Interviewer: The target is a bacterial HTH MarR-type domain-containing protein, and the binder is an 88-residue minibinder.

Target sequence: MNSSELLGTRLRHLLDLLDDGVAEVYAELGLTGFRPRFTPFARALAADGPASIRALAEAVGVTHSAASQTVAQMARQDLVALSPGQDARQRIVRLTPTGERLLPVLDREWAATSAAAREFDAELPYPLSRLVDEALAALERRSMRERVVSELG

Starting design: SEEFVYQLGETTMTIYIDGNDIEVILKKGGRSTDLFTEEDFVFMILTDEEKETQTFVYDLDEFSSDFDLRLAQLVPFALEKFSEYLSQ

Co-folded model of the target and the binder:
Amino acid sequence: MNSSELLGTRLRHLLDLLDDGVAEVYAELGLTGFRPRFTPFARALAADGPASIRALAEAVGVTHSAASQTVAQMARQDLVALSPGQDARQRIVRLTPTGERLLPVLDREWAATSAAAREFDAELPYPLSRLVDEALAALERRSMRERVVSELG
Amino acid sequence: SEEFVYQLGETTMTIYIDGNDIEVILKKGGRSTDLFTEEDFVFMILTDEEKETQTFVYDLDEFSSDFDLRLAQLVPFALEKFSEYLSQ
């Protein structure tokens, strides 16, 4: 098969390899149950303060559904809490004291992970991070659904 | 959206319905619960007399996928949890 026919499958495999071992490192640091996907949310809350799930999804660059899943899991571990919204019943997410106490460890891990990612990008003829940004922008301008529909016709 | 308000003795129950989303708010004295659906989850926020909060999360698939049955399940669930909270 050519690479275009299995794009989704190949991207999933790539993501698995990029995330390899990070959860295991967290477990060794006494953070069993903490997930790598929690870190961007914890950092966004620390940097920007309390925010709605929608605002967090936008800040982290994920879908609203993915943000809700992550917030729910972080709440189950007492890393975040939700307060009742006022206007338009907006729900505001904030770090708990437990979540705040993890920030120094997460900052060190974030710095190491970011440095590794930069080094990996530098090994490639075209940085993967830039290609991802360009692909996301292209899909926002013209969805994959629109592209598929135009080829049916 | 639709709002329904009920007085149950000293407890006020407010139900909000917006499409497939359900929210049940129970208040008695200075204590309250705000139970609401969000994506695949049910969140429950408990608030005490000093305005301190606790957040609990349940899976939405623990409740019926049928809206009317889900509403019929969530209201008693909220009442049960609030009653447990008030007894603490």

How does this design sit?

Designer: Every structure and outcome here is a model's prediction, untested by experiment. The binder lays a sheet against the target. Its Phe41, Phe43 and Val57 gather around the target's helical Ala72, while Ile45 and Thr55 meet the target strand containing Leu82. Binder Glu38 and Glu39 reach the target's His64 and Ser68. Salt bridges link binder Glu23 and Asp34 to target Arg91, and binder Asp59 to target Arg76.

Interviewer: What does the first trial, F41G, do?

Designer: It ranks far lower than the start. Binder Phe41, on strand 5, rests against the target's Gln69 and Ala72. With glycine, no reliable binding arrangement emerges. Losing the ring probably uncovers that helix surface, and glycine may also loosen the strand.

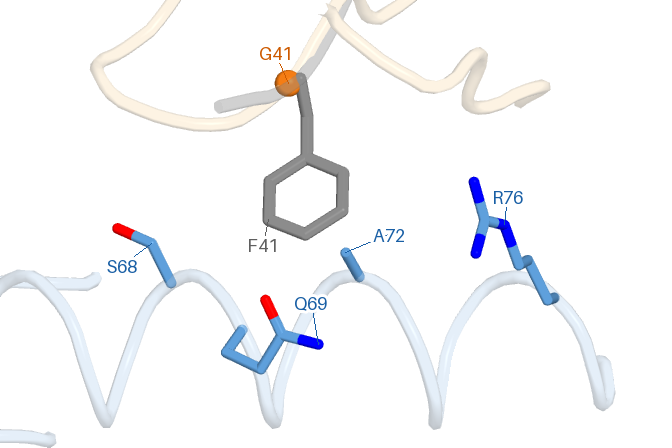
F41G overlaid on the earlier pose near target Gln69 and Ala72, with the old side chain gray, the replacement orange and target residues blue. Dashes in these pictures mark polar contacts in a single prediction; only those that persist from model to model count as bonds in the text.

Interviewer: What about E23M, E38N and F41L together?

Designer: Predicted binding is reduced. On strand 3, Met23 trades a salt bridge for packing against target Arg89 and Arg91. On strand 4, Asn38 hydrogen-bonds to target Ser68 but gives up Ile53 and His64. Leu41 touches target Ser68 and Gln69, no longer Ala72. Binder Ser1 gains a hydrogen bond to target Arg89, but the losses apparently weigh more. No single replacement can be blamed.

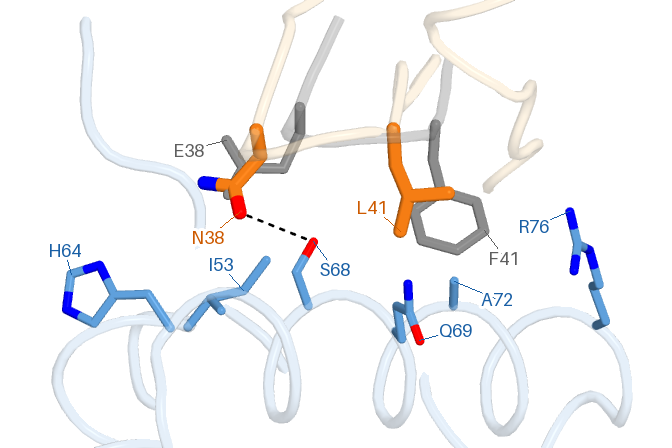
F41L and E38N with target Ile53, His64, Ser68, Gln69 and Ala72.

Interviewer: And F36W?

Designer: It ranks about level with the start, which stays in place. Binder Phe36, on strand 4, lies against target Arg91, and tryptophan also reaches Leu82. Binder Thr53 picks up target Ser83, while binder Glu38 loses target Ile53. The larger ring seems to fit without a net gain.

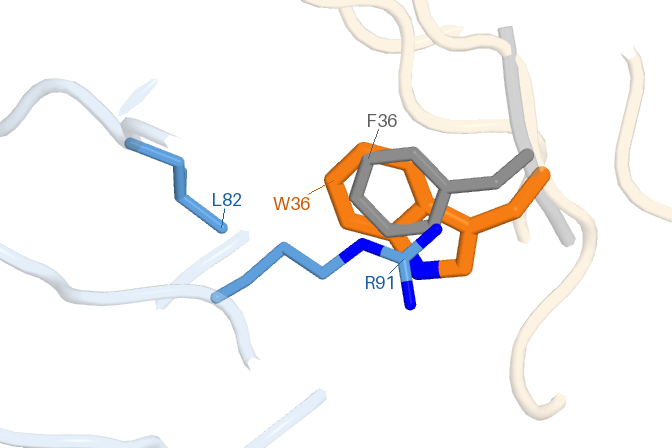
F36W beside target Leu82 and Arg91.

Interviewer: How do F36D, E38V and F41S fare?

Designer: Predicted binding is greatly reduced, and the binder's placement becomes uncertain. The rings that covered target Arg91 and Ala72 give way to small polar groups, and valine cannot make Glu38's hydrogen bonds. Any of these losses could contribute.

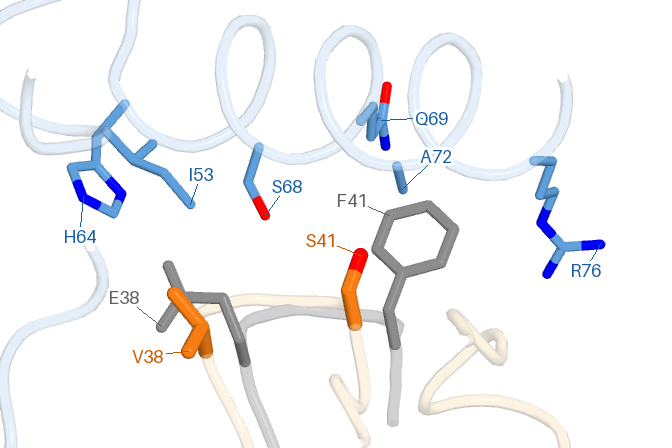
E38V and F41S near target His64, Ser68, Gln69 and Ala72.

Interviewer: What happens with E39H, Y58D and D59W?

Designer: That variant ranks much lower, with no dependable pose. Binder Glu39, in a loop, had hydrogen-bonded to target His64. On strand 6, Tyr58 only grazed target Arg76, while Asp59 paired with its charge. Tryptophan cannot supply that salt bridge, though the three effects are inseparable here.

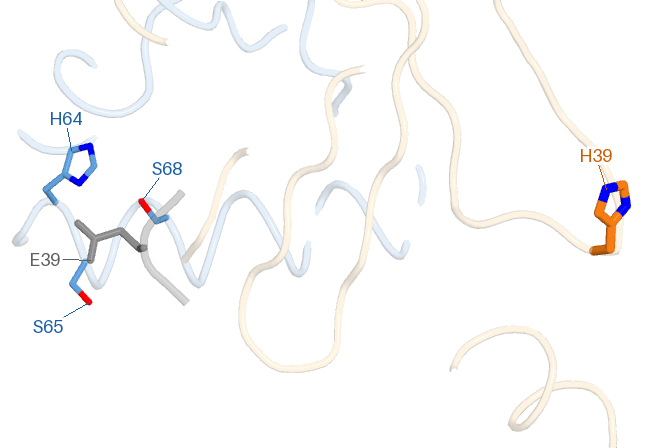
E39H overlaid on the earlier pose near target His64, Ser65 and Ser68.

Interviewer: And the combination of F36L, E38K and F41H?

Designer: Predicted binding is sharply reduced, and the model cannot place the binder with confidence. Leucine offers target Arg91 no flat ring, lysine reverses the charge facing target His64, and histidine puts a more polar ring by target Ala72. Each is a plausible cost.

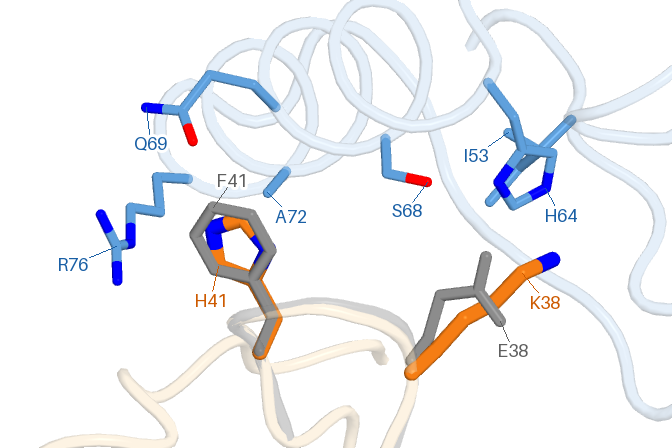
F41H and E38K overlaid on the earlier pose near target His64, Ser68, Gln69 and Ala72.

Interviewer: What does E23K do alone?

Designer: It ranks lower. The binder's Glu23 paired with target Arg91, whereas lysine merely brushes target Gly85 and Ala88. Binder Asp34 also loses its salt bridge to Arg91, touching target Pro84 instead. A positive charge beside this arginine likely unsettles the neighboring pairing too.

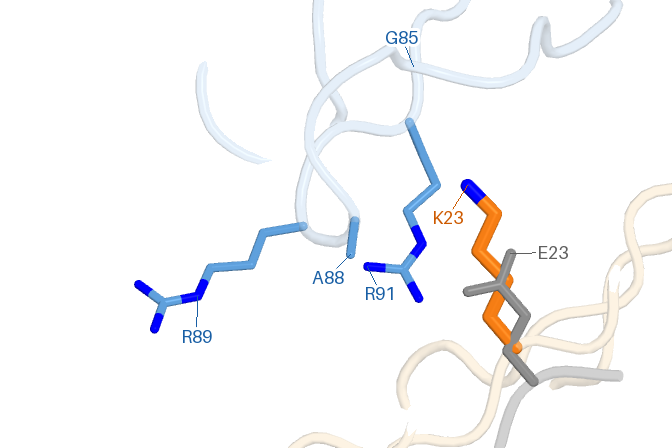
E23K with target Gly85, Ala88, Arg89 and Arg91.

Interviewer: How about F36L, F41L and I45F?

Designer: These rank far lower, with no convincing complex predicted. The leucines replace the rings against target Arg91 and Ala72. Phenylalanine adds bulk on strand 5, where Ile45 fitted against target Leu82, Ser83 and Pro84. All three remain hydrophobic, which suggests that shape matters as well.

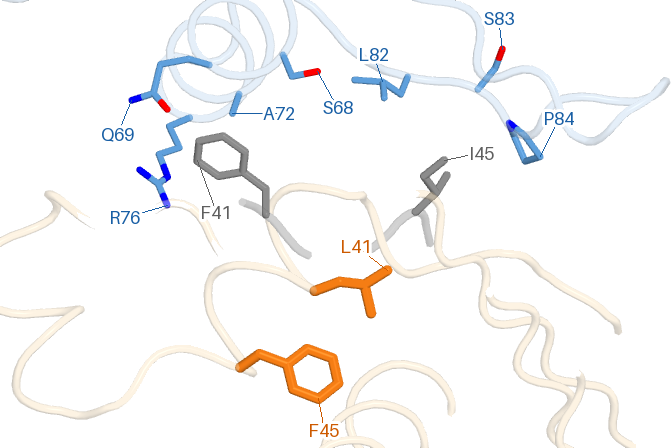
F41L and I45F overlaid on the earlier pose near target Gln69, Ala72, Leu82 and Pro84.

Interviewer: What comes of D68F?

Designer: Predicted binding is improved, making this the best design so far. Position 68 is in the binder's first helix, and neither aspartate nor phenylalanine keeps in touch with the target. The contacts don't explain the gain; an effect on the binder's own fold is one possibility.

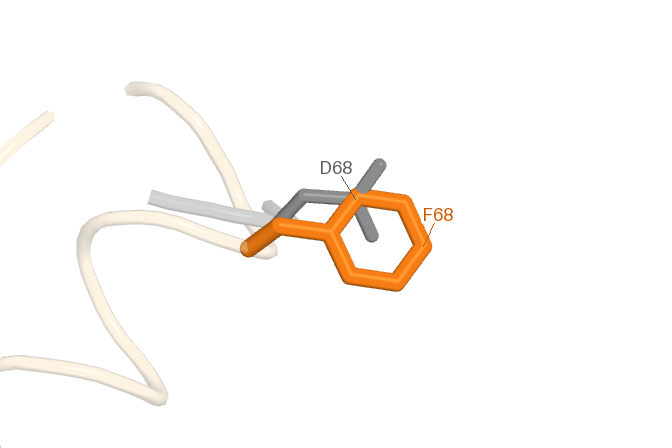
D68F, with no target residue close enough to be drawn.

Interviewer: With that carried forward, what does E38D do?

Designer: Predicted binding is essentially unchanged, so glutamate stays. In this background, binder Glu38 touches target Ile53 and hydrogen-bonds to Ser68. The shorter aspartate leaves Ile53 but bonds to both His64 and Ser68, while binder Glu39 loses its bond to His64. The exchanges seem to cancel.

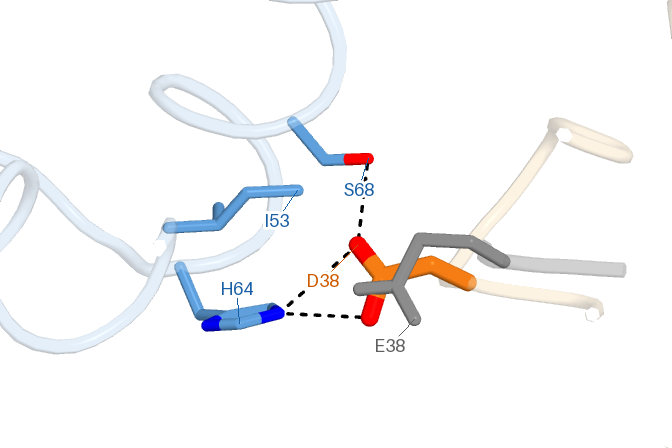
E38D among target Ile53, His64 and Ser68.

Interviewer: And D59R?

Designer: It ranks below the best design so far. Binder Asp59's salt bridge with target Arg76 disappears, and the new arginine finds no lasting partner on the target. The lost attraction, perhaps with repulsion between like charges, is the likely cause.

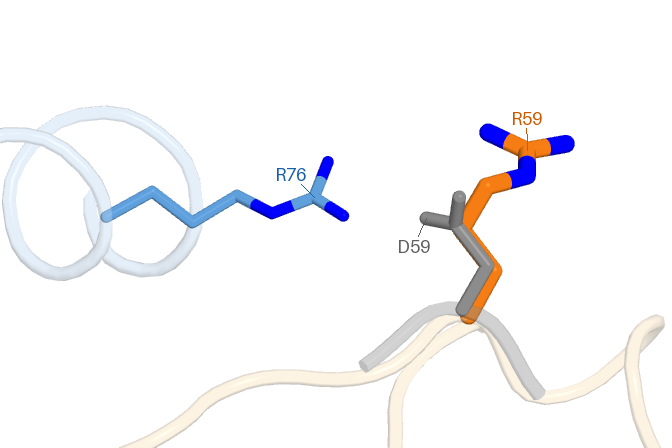
D59R and target Arg76.

Interviewer: What about I45N, T53D and D59G together?

Designer: Predicted binding is heavily reduced, and no pose can be trusted. Asparagine brings a polar group to the target's Leu82 and Pro84. Aspartate replaces binder Thr53 on strand 6, which had hydrogen-bonded to target Arg94, and glycine removes the charge partner of target Arg76. Their separate shares are unknown.

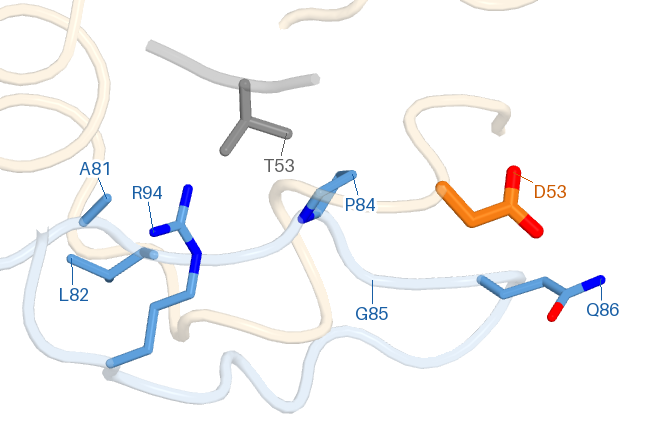
T53D overlaid on the earlier pose near target Leu82, Pro84 and Arg94.

Interviewer: How does Q54K do?

Designer: It ranks about the same and is not adopted. At this binder position on strand 6, neither glutamine nor lysine engages the target consistently. Binder Glu39's hydrogen bond to target His64 drops out, at no apparent cost.

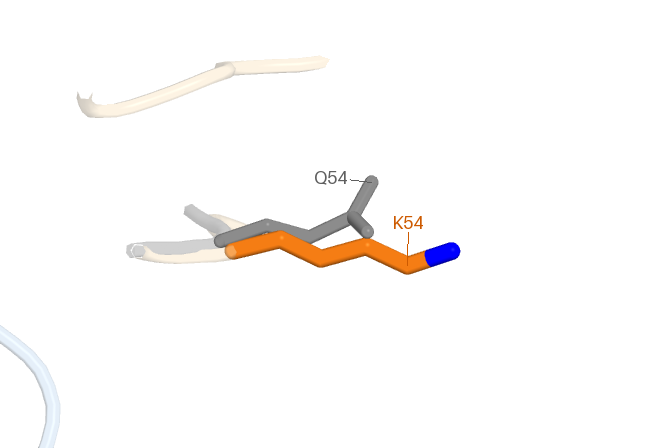
Q54K, with no target residue near enough to be shown.

Interviewer: And E39D?

Designer: Predicted binding holds steady, and the best design so far stands. In the binder's loop, aspartate keeps the hydrogen bond to target His64 and adds one to Ser68, but leaves Ser65. Binder Glu38 loses its own bond to Ser68 and leans on His64. These neighboring acids appear able to swap roles.

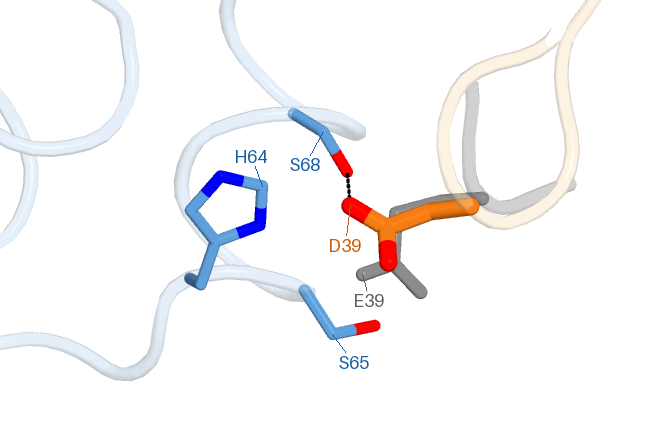
E39D beside target His64, Ser65 and Ser68.

Interviewer: What do E23S, Q54K and E62D give?

Designer: Together they rank higher, and all three are carried forward. Binder Glu23, here bridging to target Arg89 and Arg91, becomes a serine that hydrogen-bonds to Arg91. Lys54 and the loop residue Asp62 make no persistent target contact, like their predecessors. Binder Phe43 gains target Val71, while binder Glu39 loses its bond to target His64. Q54K alone was neutral, but the credit cannot be assigned. Evidently the model does not require a salt bridge from position 23.

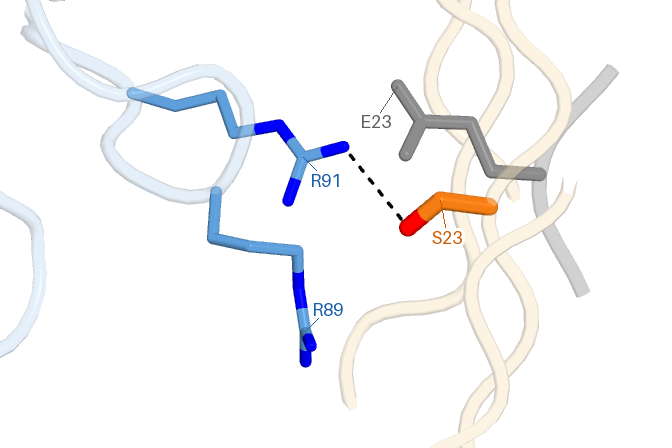
E23S with target Arg89 and Arg91.

Interviewer: What does F43Y do?

Designer: Predicted binding is reduced relative to the best design so far. Binder Phe43, on strand 5, nestles against target Val71, Ala72 and Leu82. Tyrosine keeps the latter two but loses Val71, and a new hydrogen bond from binder Asp40 to target Gln69 does not compensate. The hydroxyl probably suits this nonpolar patch poorly.

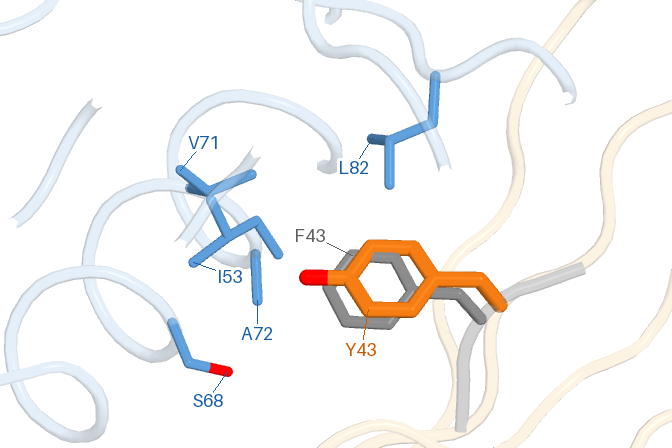
F43Y near target Val71, Ala72 and Leu82.

Interviewer: Which design is best overall?

Designer: The one carrying D68F, E23S, Q54K and E62D. It ranks far higher than the start, and its interface is predicted with confidence.

Final design: SEEFVYQLGETTMTIYIDGNDISVILKKGGRSTDLFTEEDFVFMILTDEEKETKTFVYDLDDFSSDFFLRLAQLVPFALEKFSEYLSQ

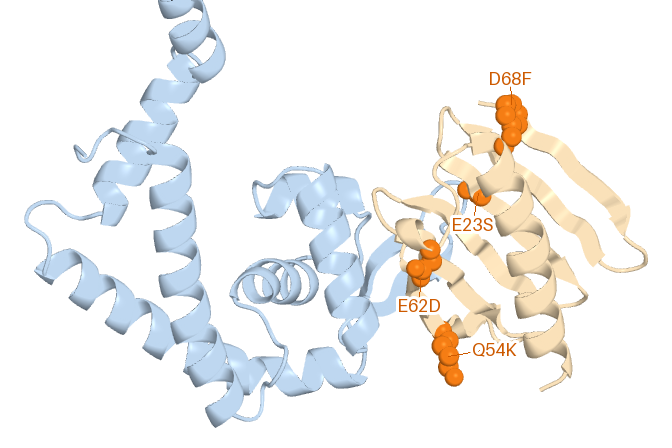
The whole final complex, with the target pale blue, the binder pale orange and side chains that differ from the start as orange spheres.

Interviewer: What does this target want from a binder?

Designer: The predictions favor a hydrophobic sheet face over the target's Val71, Ala72 and Leu82, with phenylalanines at binder positions 41 and 43. They retain Ile45 and Val57 alongside, and Thr53 and Thr55 hydrogen-bonding to the backbone of target Leu82, though none of those four is tested alone.

Around that core, they favor an acid at binder position 59 for target Arg76, and accept either acid at 38 or 39 near target His64 and Ser68. Target Arg91 is served by an aromatic ring at binder position 36, aspartate at 34 and, in the best combination, serine at 23. Away from the interface, they prefer phenylalanine at binder position 68.

They argue against positive charges at binder positions 23 and 59, stripping the ring from 41, adding a hydroxyl at 43, and replacing several of the main contact residues at once.